# Editing a minibinder against a MurR/RpiR family regulator

The target is a MurR/RpiR family transcriptional regulator from Catenibacterium.

Target sequence, possibly one domain of the protein: MLEFTYSQVESLNETEAYVYNYVVKNTKEVLNESIRELANDTHVSTATVMRFCKKMGCEGFTELEYRLKESEEMQETKEDNVADQFGYHCIL

Starting binder sequence: GAEEFLSEGLSREQYELGRAMARLNVRKLGMGPEAAIEFVASILTPRQRRRFLQLSPEIEAELRQ

Folding the sequences together gives this model.
Amino acid sequence: MLEFTYSQVESLNETEAYVYNYVVKNTKEVLNESIRELANDTHVSTATVMRFCKKMGCEGFTELEYRLKESEEMQETKEDNVADQFGYHCIL
Amino acid sequence: GAEEFLSEGLSREQYELGRAMARLNVRKLGMGPEAAIEFVASILTPRQRRRFLQLSPEIEAELRQ
């Protein structure tokens, strides 16, 4: 289980889905945000962000950011597939 | 390793995840089907995007039902 799964995505409610879309589109920005900043940018409560994290298999926001950071670092490691890796790593 | 998926296009698991994301966008966020598909395409690599968009007419038809 190296990435989010179909059933994790299906479990999201309306407001959590908005958070998910924001995170996958804005991964680098999210890596530099606190839980409050993410909640503010997505117009939800921090409780909603926390529920999103747990539904995606994370204990909380810190683990979510750790997984996102690892995904971003893999994009930056080698040149063998230079242009083709950005989308895959954004999905995580 | 993981680079094989990027080189060979779109795996079945990646396709099903993208389809689930498009459905989420339509059903829960109120996007139009075309916009939902474009959002998913926008976060894929160029090779994944090309393959995903080849399948998008079928996805779009499902979303409109």

The structures, and the binding changes judged from their interfaces, are computer predictions rather than measurements.

1. The first variant makes the binder edits E3S, A20N and M31T. A20, in the first helix, rests against target Y6, while in the loops M31 grazes target N21 and E3 has no steady partner. The result is a predicted loss, so the starting design remains the baseline. None of the new residues holds a contact, and the binder shifts, bringing its R27 to target Y6 and E10. A polar asparagine may suit the aromatic Y6 less well than a small methyl group does, though A20N is not tested alone.

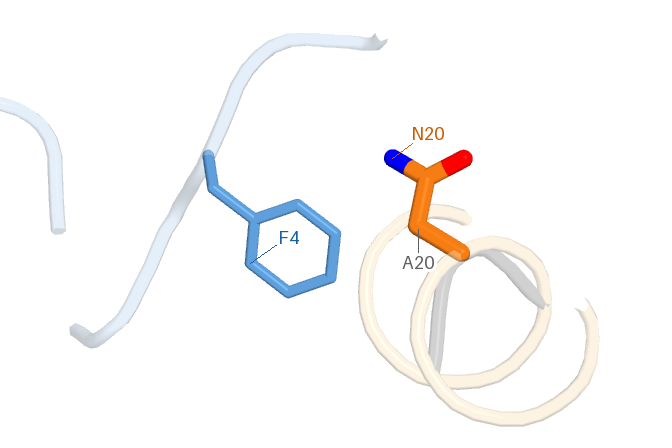
A20N near target F4, with the old binder laid onto the new pose; the old side chain is gray, the new one orange and target residues blue. The close-ups each come from a single predicted structure, whose polar contacts are dashed; the discussion ignores those that don't recur across predictions.

2. Next come L17F, I43K and L44K. Binder L17 brushes the target around Y6 and V9, I43 in the second helix sits against target V24, and loop residue L44 meets target I91. The modelled interaction gets much weaker, and the edits are dropped. The binder can no longer be placed reliably, plausibly because two charged lysines now face nonpolar partners, though the larger ring at 17 could also contribute.

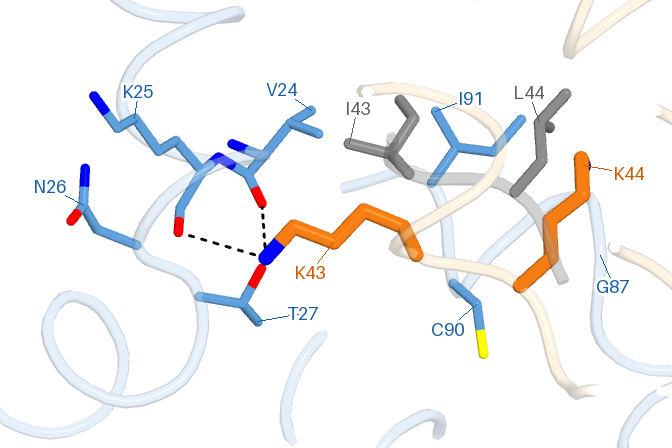
I43K and L44K, with target residues including V24, K25 and I91.

3. This variant combines F5A, E16L and Q54E. Of the old residues only E16, in the first helix, reaches the target, lightly touching its Y6. The combination is predicted to be beneficial and becomes the baseline. L16 now packs against target Y6, while A5 and E54 make no lasting contact. Leucine is the likeliest contributor, since it offers the ring a nonpolar surface in place of a charge, but the three effects cannot be separated.

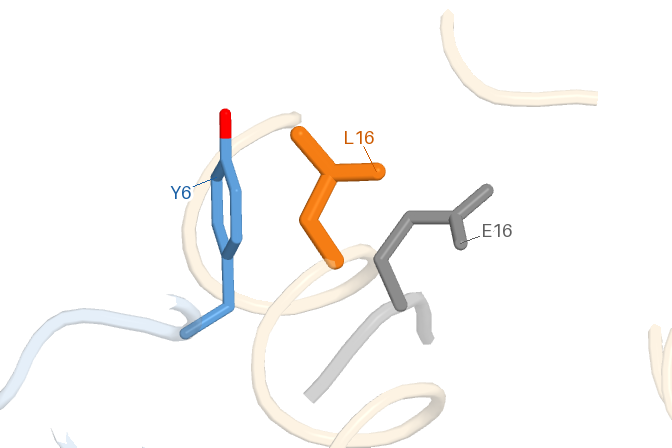
E16L beside target Y6.

4. K28V, L29Y and F39Y change three interface residues. Binder K28 hydrogen-bonds to the backbone of target L12, L29 lies against target A17 and Y18, and F39 covers target N21, V24 and K25. A large predicted loss leaves the baseline in place. No dependable pose emerges. Valine's side chain cannot make lysine's hydrogen bond, and the two tyrosines may need more room than is available.

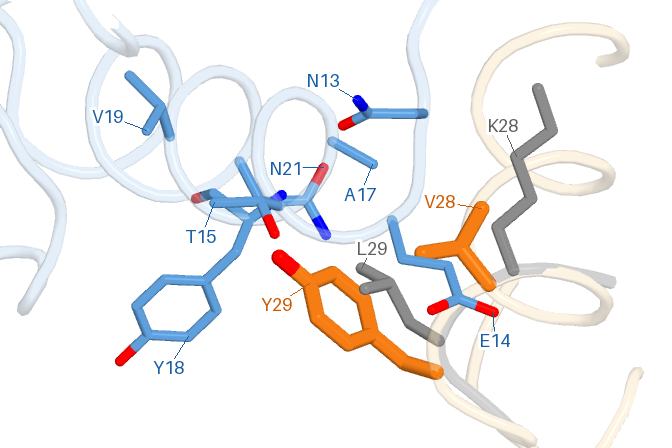
L29Y and K28V laid onto the earlier pose, near target E14, A17, Y18 and N21.

5. The edits here are L17M, L24F and R49N. In the first helix, L17 contacts target V9 and L24 nestles among target V9, L12 and A17; R49, in the third helix, has no regular partner. Together they are predicted to destabilize the complex severely and are discarded. With the binder's position uncertain, one possible reading is that the leucines fit around target V9 in a way that a longer methionine or a broad ring cannot.

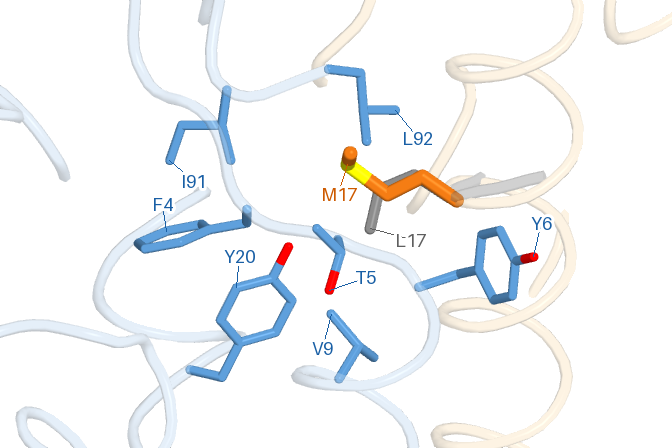
L17M laid onto the earlier pose, with target residues including Y6, V9 and Y20.

6. F39D alone replaces the second-helix ring that covers target N21, V24 and K25. The modelled interaction gets weaker, so the baseline keeps F39. The aspartate hydrogen-bonds to target N21 and forms a salt bridge with target K25, but no longer reaches V24. The pose also shifts, and binder S42 loses its hydrogen bond to target K25. In this background, the new polar contacts apparently do not repay what is given up.

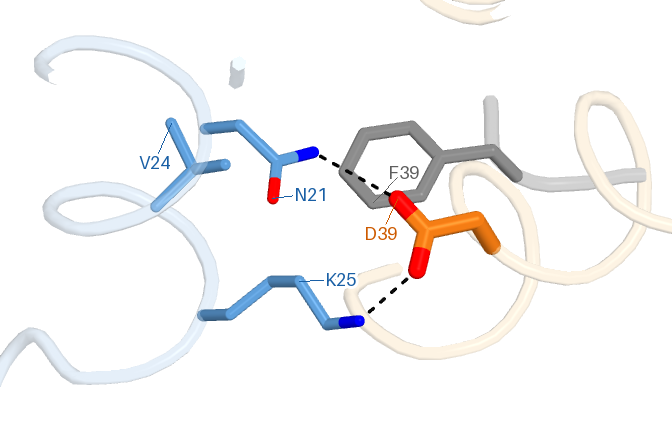
F39D with target N21, V24 and K25.

7. L16G, K28Y and S42V arrive together. Binder L16 leans on target Y6, K28 bonds to the backbone of target L12, and S42, in the second helix, hydrogen-bonds to target K25. The set is predicted to be highly damaging and is not kept. The binder finds no convincing placement, perhaps because three contacts are disturbed at once. Glycine also tends to loosen a helix.

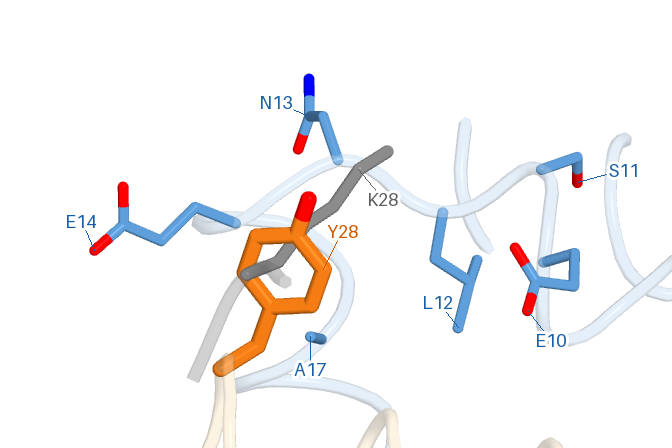
K28Y near target residues including L12, E14 and A17.

8. This variant carries L16R, S42H and T45S. L16 contacts target Y6 and S42 bonds to target K25, while loop residue T45 has no steady contact in the baseline. The predicted loss is large, and the baseline stands. R16 still lies against target Y6 and S45 reaches target Y88, but H42 holds on to nothing. Replacing the small serine and its hydrogen bond may be part of the cost, along with putting a charge at 16.

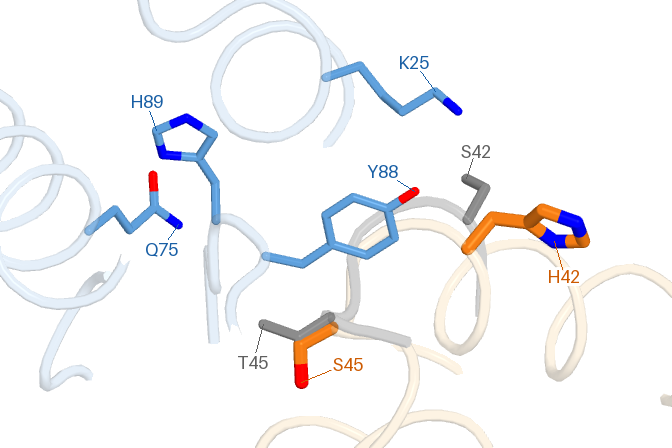
T45S and S42H with target K25, Q75, Y88 and H89.

9. L17Y, R23N and S42L alter three kinds of contact: L17 packs against target V9, R23 in the first helix forms a salt bridge with target E10, and S42 hydrogen-bonds to target K25. The modelled interaction becomes far weaker, so none is retained. There is no trustworthy pose to inspect. Asparagine lacks the charge for the bridge and leucine lacks the hydroxyl for the bond, while tyrosine may crowd position 17.

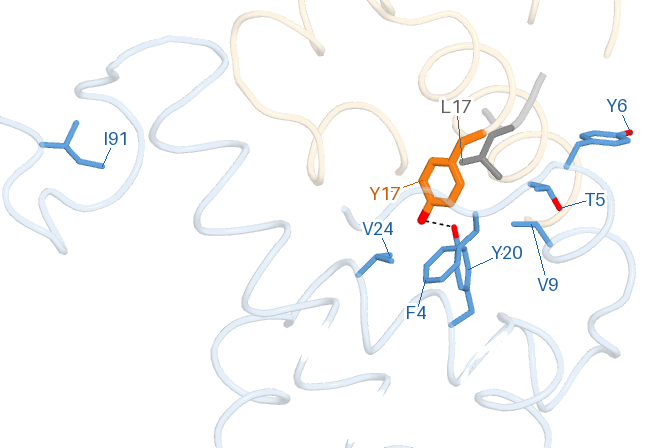
L17Y among target residues including Y6, V9 and Y20.

10. The next edits are Q14Y, L17Y and I43R. Binder Q14, in the first helix, touches target L92 and bonds to its backbone; L17 and I43 meet target V9 and V24, respectively. This variant is predicted to be strongly deleterious and is set aside. Its binding geometry is unresolved, but larger, more polar side chains seem poor partners for the two target valines.

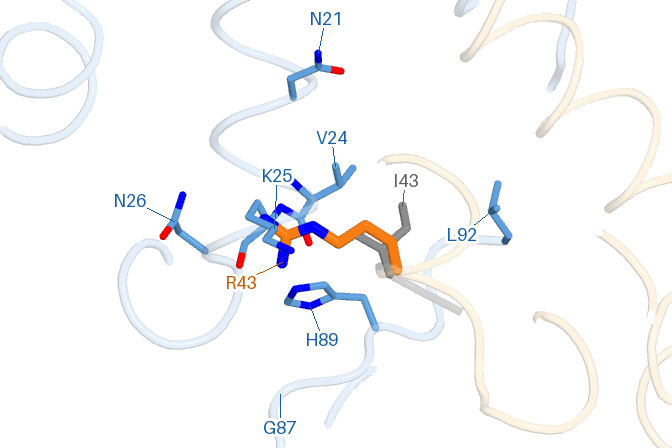
I43R laid onto the earlier pose, near target N21, V24 and K25.

11. K28R swaps one positive side chain for another where the first helix bonds to the backbone of target L12. The edit is predicted to destabilize the complex, and lysine stays. Arginine keeps the hydrogen bond and adds packing against target E14 and A17, so the contacts do not explain the loss.

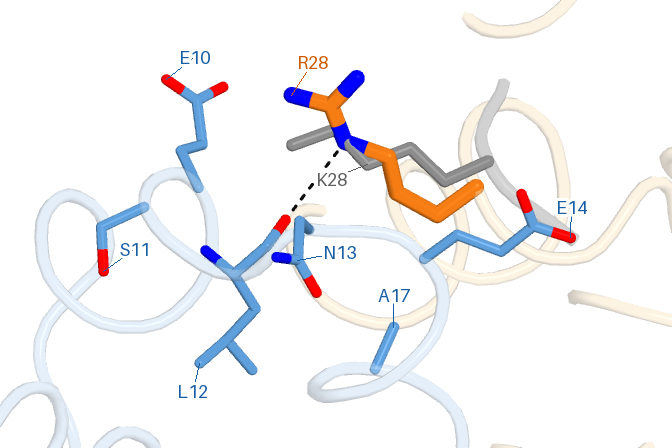
K28R with target residues including L12, E14 and A17.

12. G18R, F39L and L44I are tried together. G18, in the first helix, has no steady partner, F39 spans target N21, V24 and K25, and L44 only skims target L92. They bring a large predicted loss and are dropped. The binder has no well-defined position afterward. A long, charged residue at 18 may be hard to accommodate, or leucine may cover the ring's patch poorly.

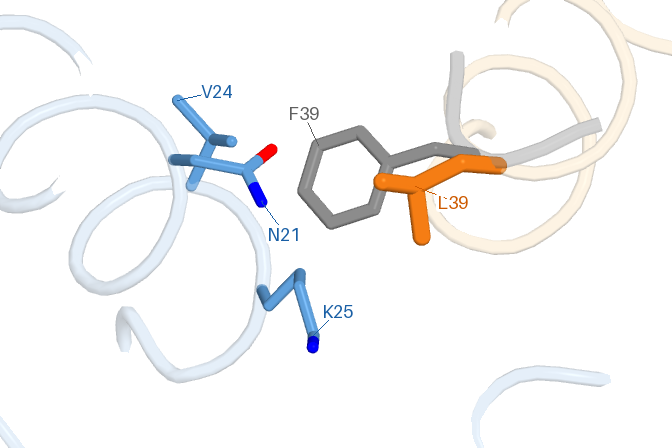
F39L with target N21, V24 and K25.

13. L16R now appears on its own, replacing the leucine against target Y6. It is predicted to be deleterious, so the baseline keeps L16. Arginine still touches Y6, and binder Q48 gains a contact with target Y88. Together with the earlier glutamate, this suggests that Y6 prefers a nonpolar neighbor to either charge. The loss is smaller than in variant 8, implying that S42H, T45S or both added to the damage there.

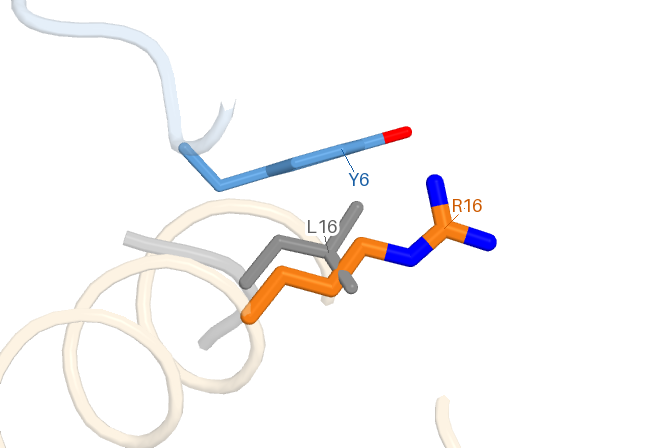
L16R beside target Y6.

14. This variant joins L6M and G18L with F39D. Neither loop residue L6 nor G18 has a steady target contact, while F39 lies across target N21, V24 and K25. The modelled interaction gets stronger, and all three edits enter the baseline. L18 reaches target L92, and M6 makes no lasting contact. D39 again bonds to target N21 and pairs with target K25, as binder S42 loses its bond. Because F39D alone was a predicted loss, the accompanying edits appear to tip the balance, most plausibly through the new nonpolar contact at 18.

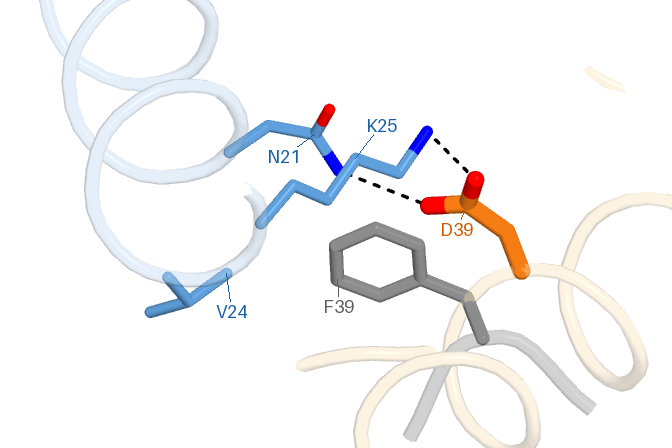
F39D shown with target N21, V24 and K25.

15. L17I changes only the branching of a binder side chain that touches target V9 and L92. The edit is predicted to be severely damaging, and L17 stays. No reliable pose remains. Since the two residues are alike in size and hydrophobicity, shape is the likely issue: isoleucine branches next to the backbone, which can hinder both close packing and helix formation.

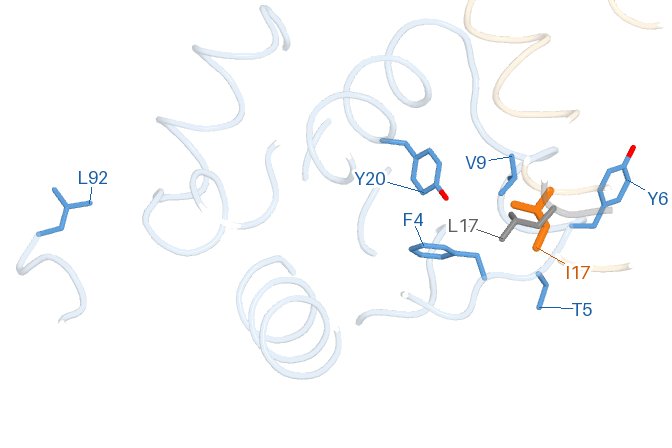
L17I among target residues including V9, Y20 and L92.

16. S42W puts tryptophan in place of a serine that now only grazes target K25. The modelled interaction gets much weaker, leaving the baseline unchanged. The binder cannot be positioned with confidence. Serine's hydrogen bond was already gone, so a lack of room is the more likely cause, which also fits the variants carrying valine, histidine or leucine here.

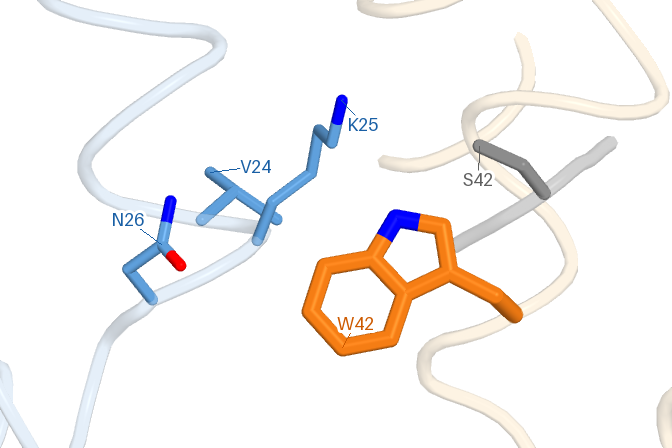
S42W with target V24, K25 and N26.

17. M6E, L24V and R47A come next. M6 has no steady partner, L24 contacts target V9 and A17, and R47, in the third helix, bonds to the backbone of target Q85. The outcome is a predicted loss, and the edits are not kept. Binder V24 retains only target V9, and neither A47 nor E6 holds a contact. Binder A20 also loses target V9, and binder N25 its bond to target N21. The shorter valine may loosen this whole stretch, though the missing arginine could matter too.

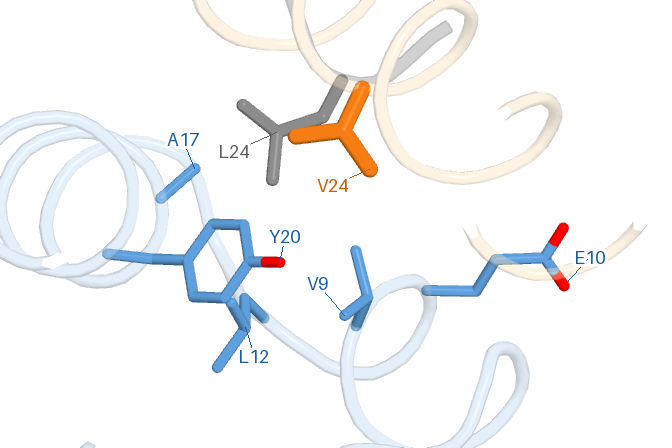
L24V with target V9, E10, L12, A17 and Y20.

18. V26A trims a first-helix residue that has no steady contact with the target. The edit is predicted to be advantageous and joins the baseline. Alanine has no target partner either, so contacts do not account for the gain. Its greater preference for helices may steady the segment that carries binder L24, N25 and K28.

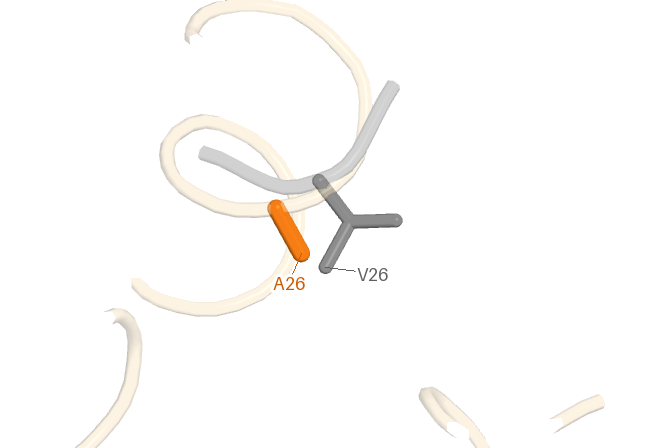
V26A, with no target residue close enough to be drawn.

19. This variant combines L17Y, A20Q and I43Y. Binder L17 touches target V9, A20 sits against target Y6 and V9, and I43 meets target V24 and K25. The edits are predicted to destabilize the complex greatly, and the baseline stands. No clear binding arrangement results. All three enlarge side chains that already touch the target, so crowding is a reasonable guess.

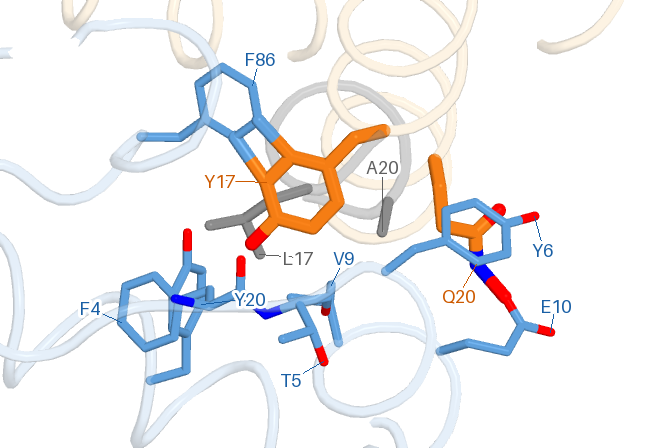
L17Y and A20Q with target residues including Y6, V9 and E10.

The best design overall is variant 18, which carries F5A, L6M, E16L, G18L, V26A, F39D and Q54E. It shows a large predicted gain over the start, and its interface is modelled with confidence.

Final binder sequence: GAEEAMSEGLSREQYLLLRAMARLNARKLGMGPEAAIEDVASILTPRQRRRFLELSPEIEAELRQ

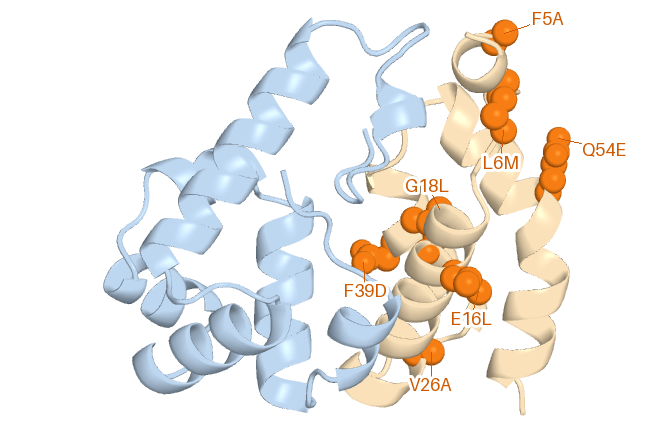
The whole final complex, with the target pale blue, the binder pale orange and side chains that differ from the start as orange spheres.

Against this target, the predictions favor a first helix with a closely fitted nonpolar face. Binder L16, L17, A20 and L24 cover target Y6, V9 and A17, binder M21 meets target Y20, and binder L29 lies on target A17, Y18 and N21. Single edits support leucine over arginine at 16 and over isoleucine at 17. The case for a small residue at 20 and leucine at 24 and 29 rests on combined edits, and M21 is untested.

Polar contacts border that face: binder R23 pairs with target E10, N25 bonds to target N21, and K28 bonds to the backbone of target L12, where lysine is preferred to arginine. On the second helix, the favored design has a nonpolar I43 against target V24 and K25, and a small serine at 42. Its D39 engages target N21 and K25, but appears in a predicted gain only alongside L6M and G18L. Alanine is favored over valine at 26 without any steady target contact.

The predictions argue against bulk at 42, reshaping L17 and placing a charge at 16. Less directly, they also disfavor larger polar residues at 20 and charged or aromatic ones at 43.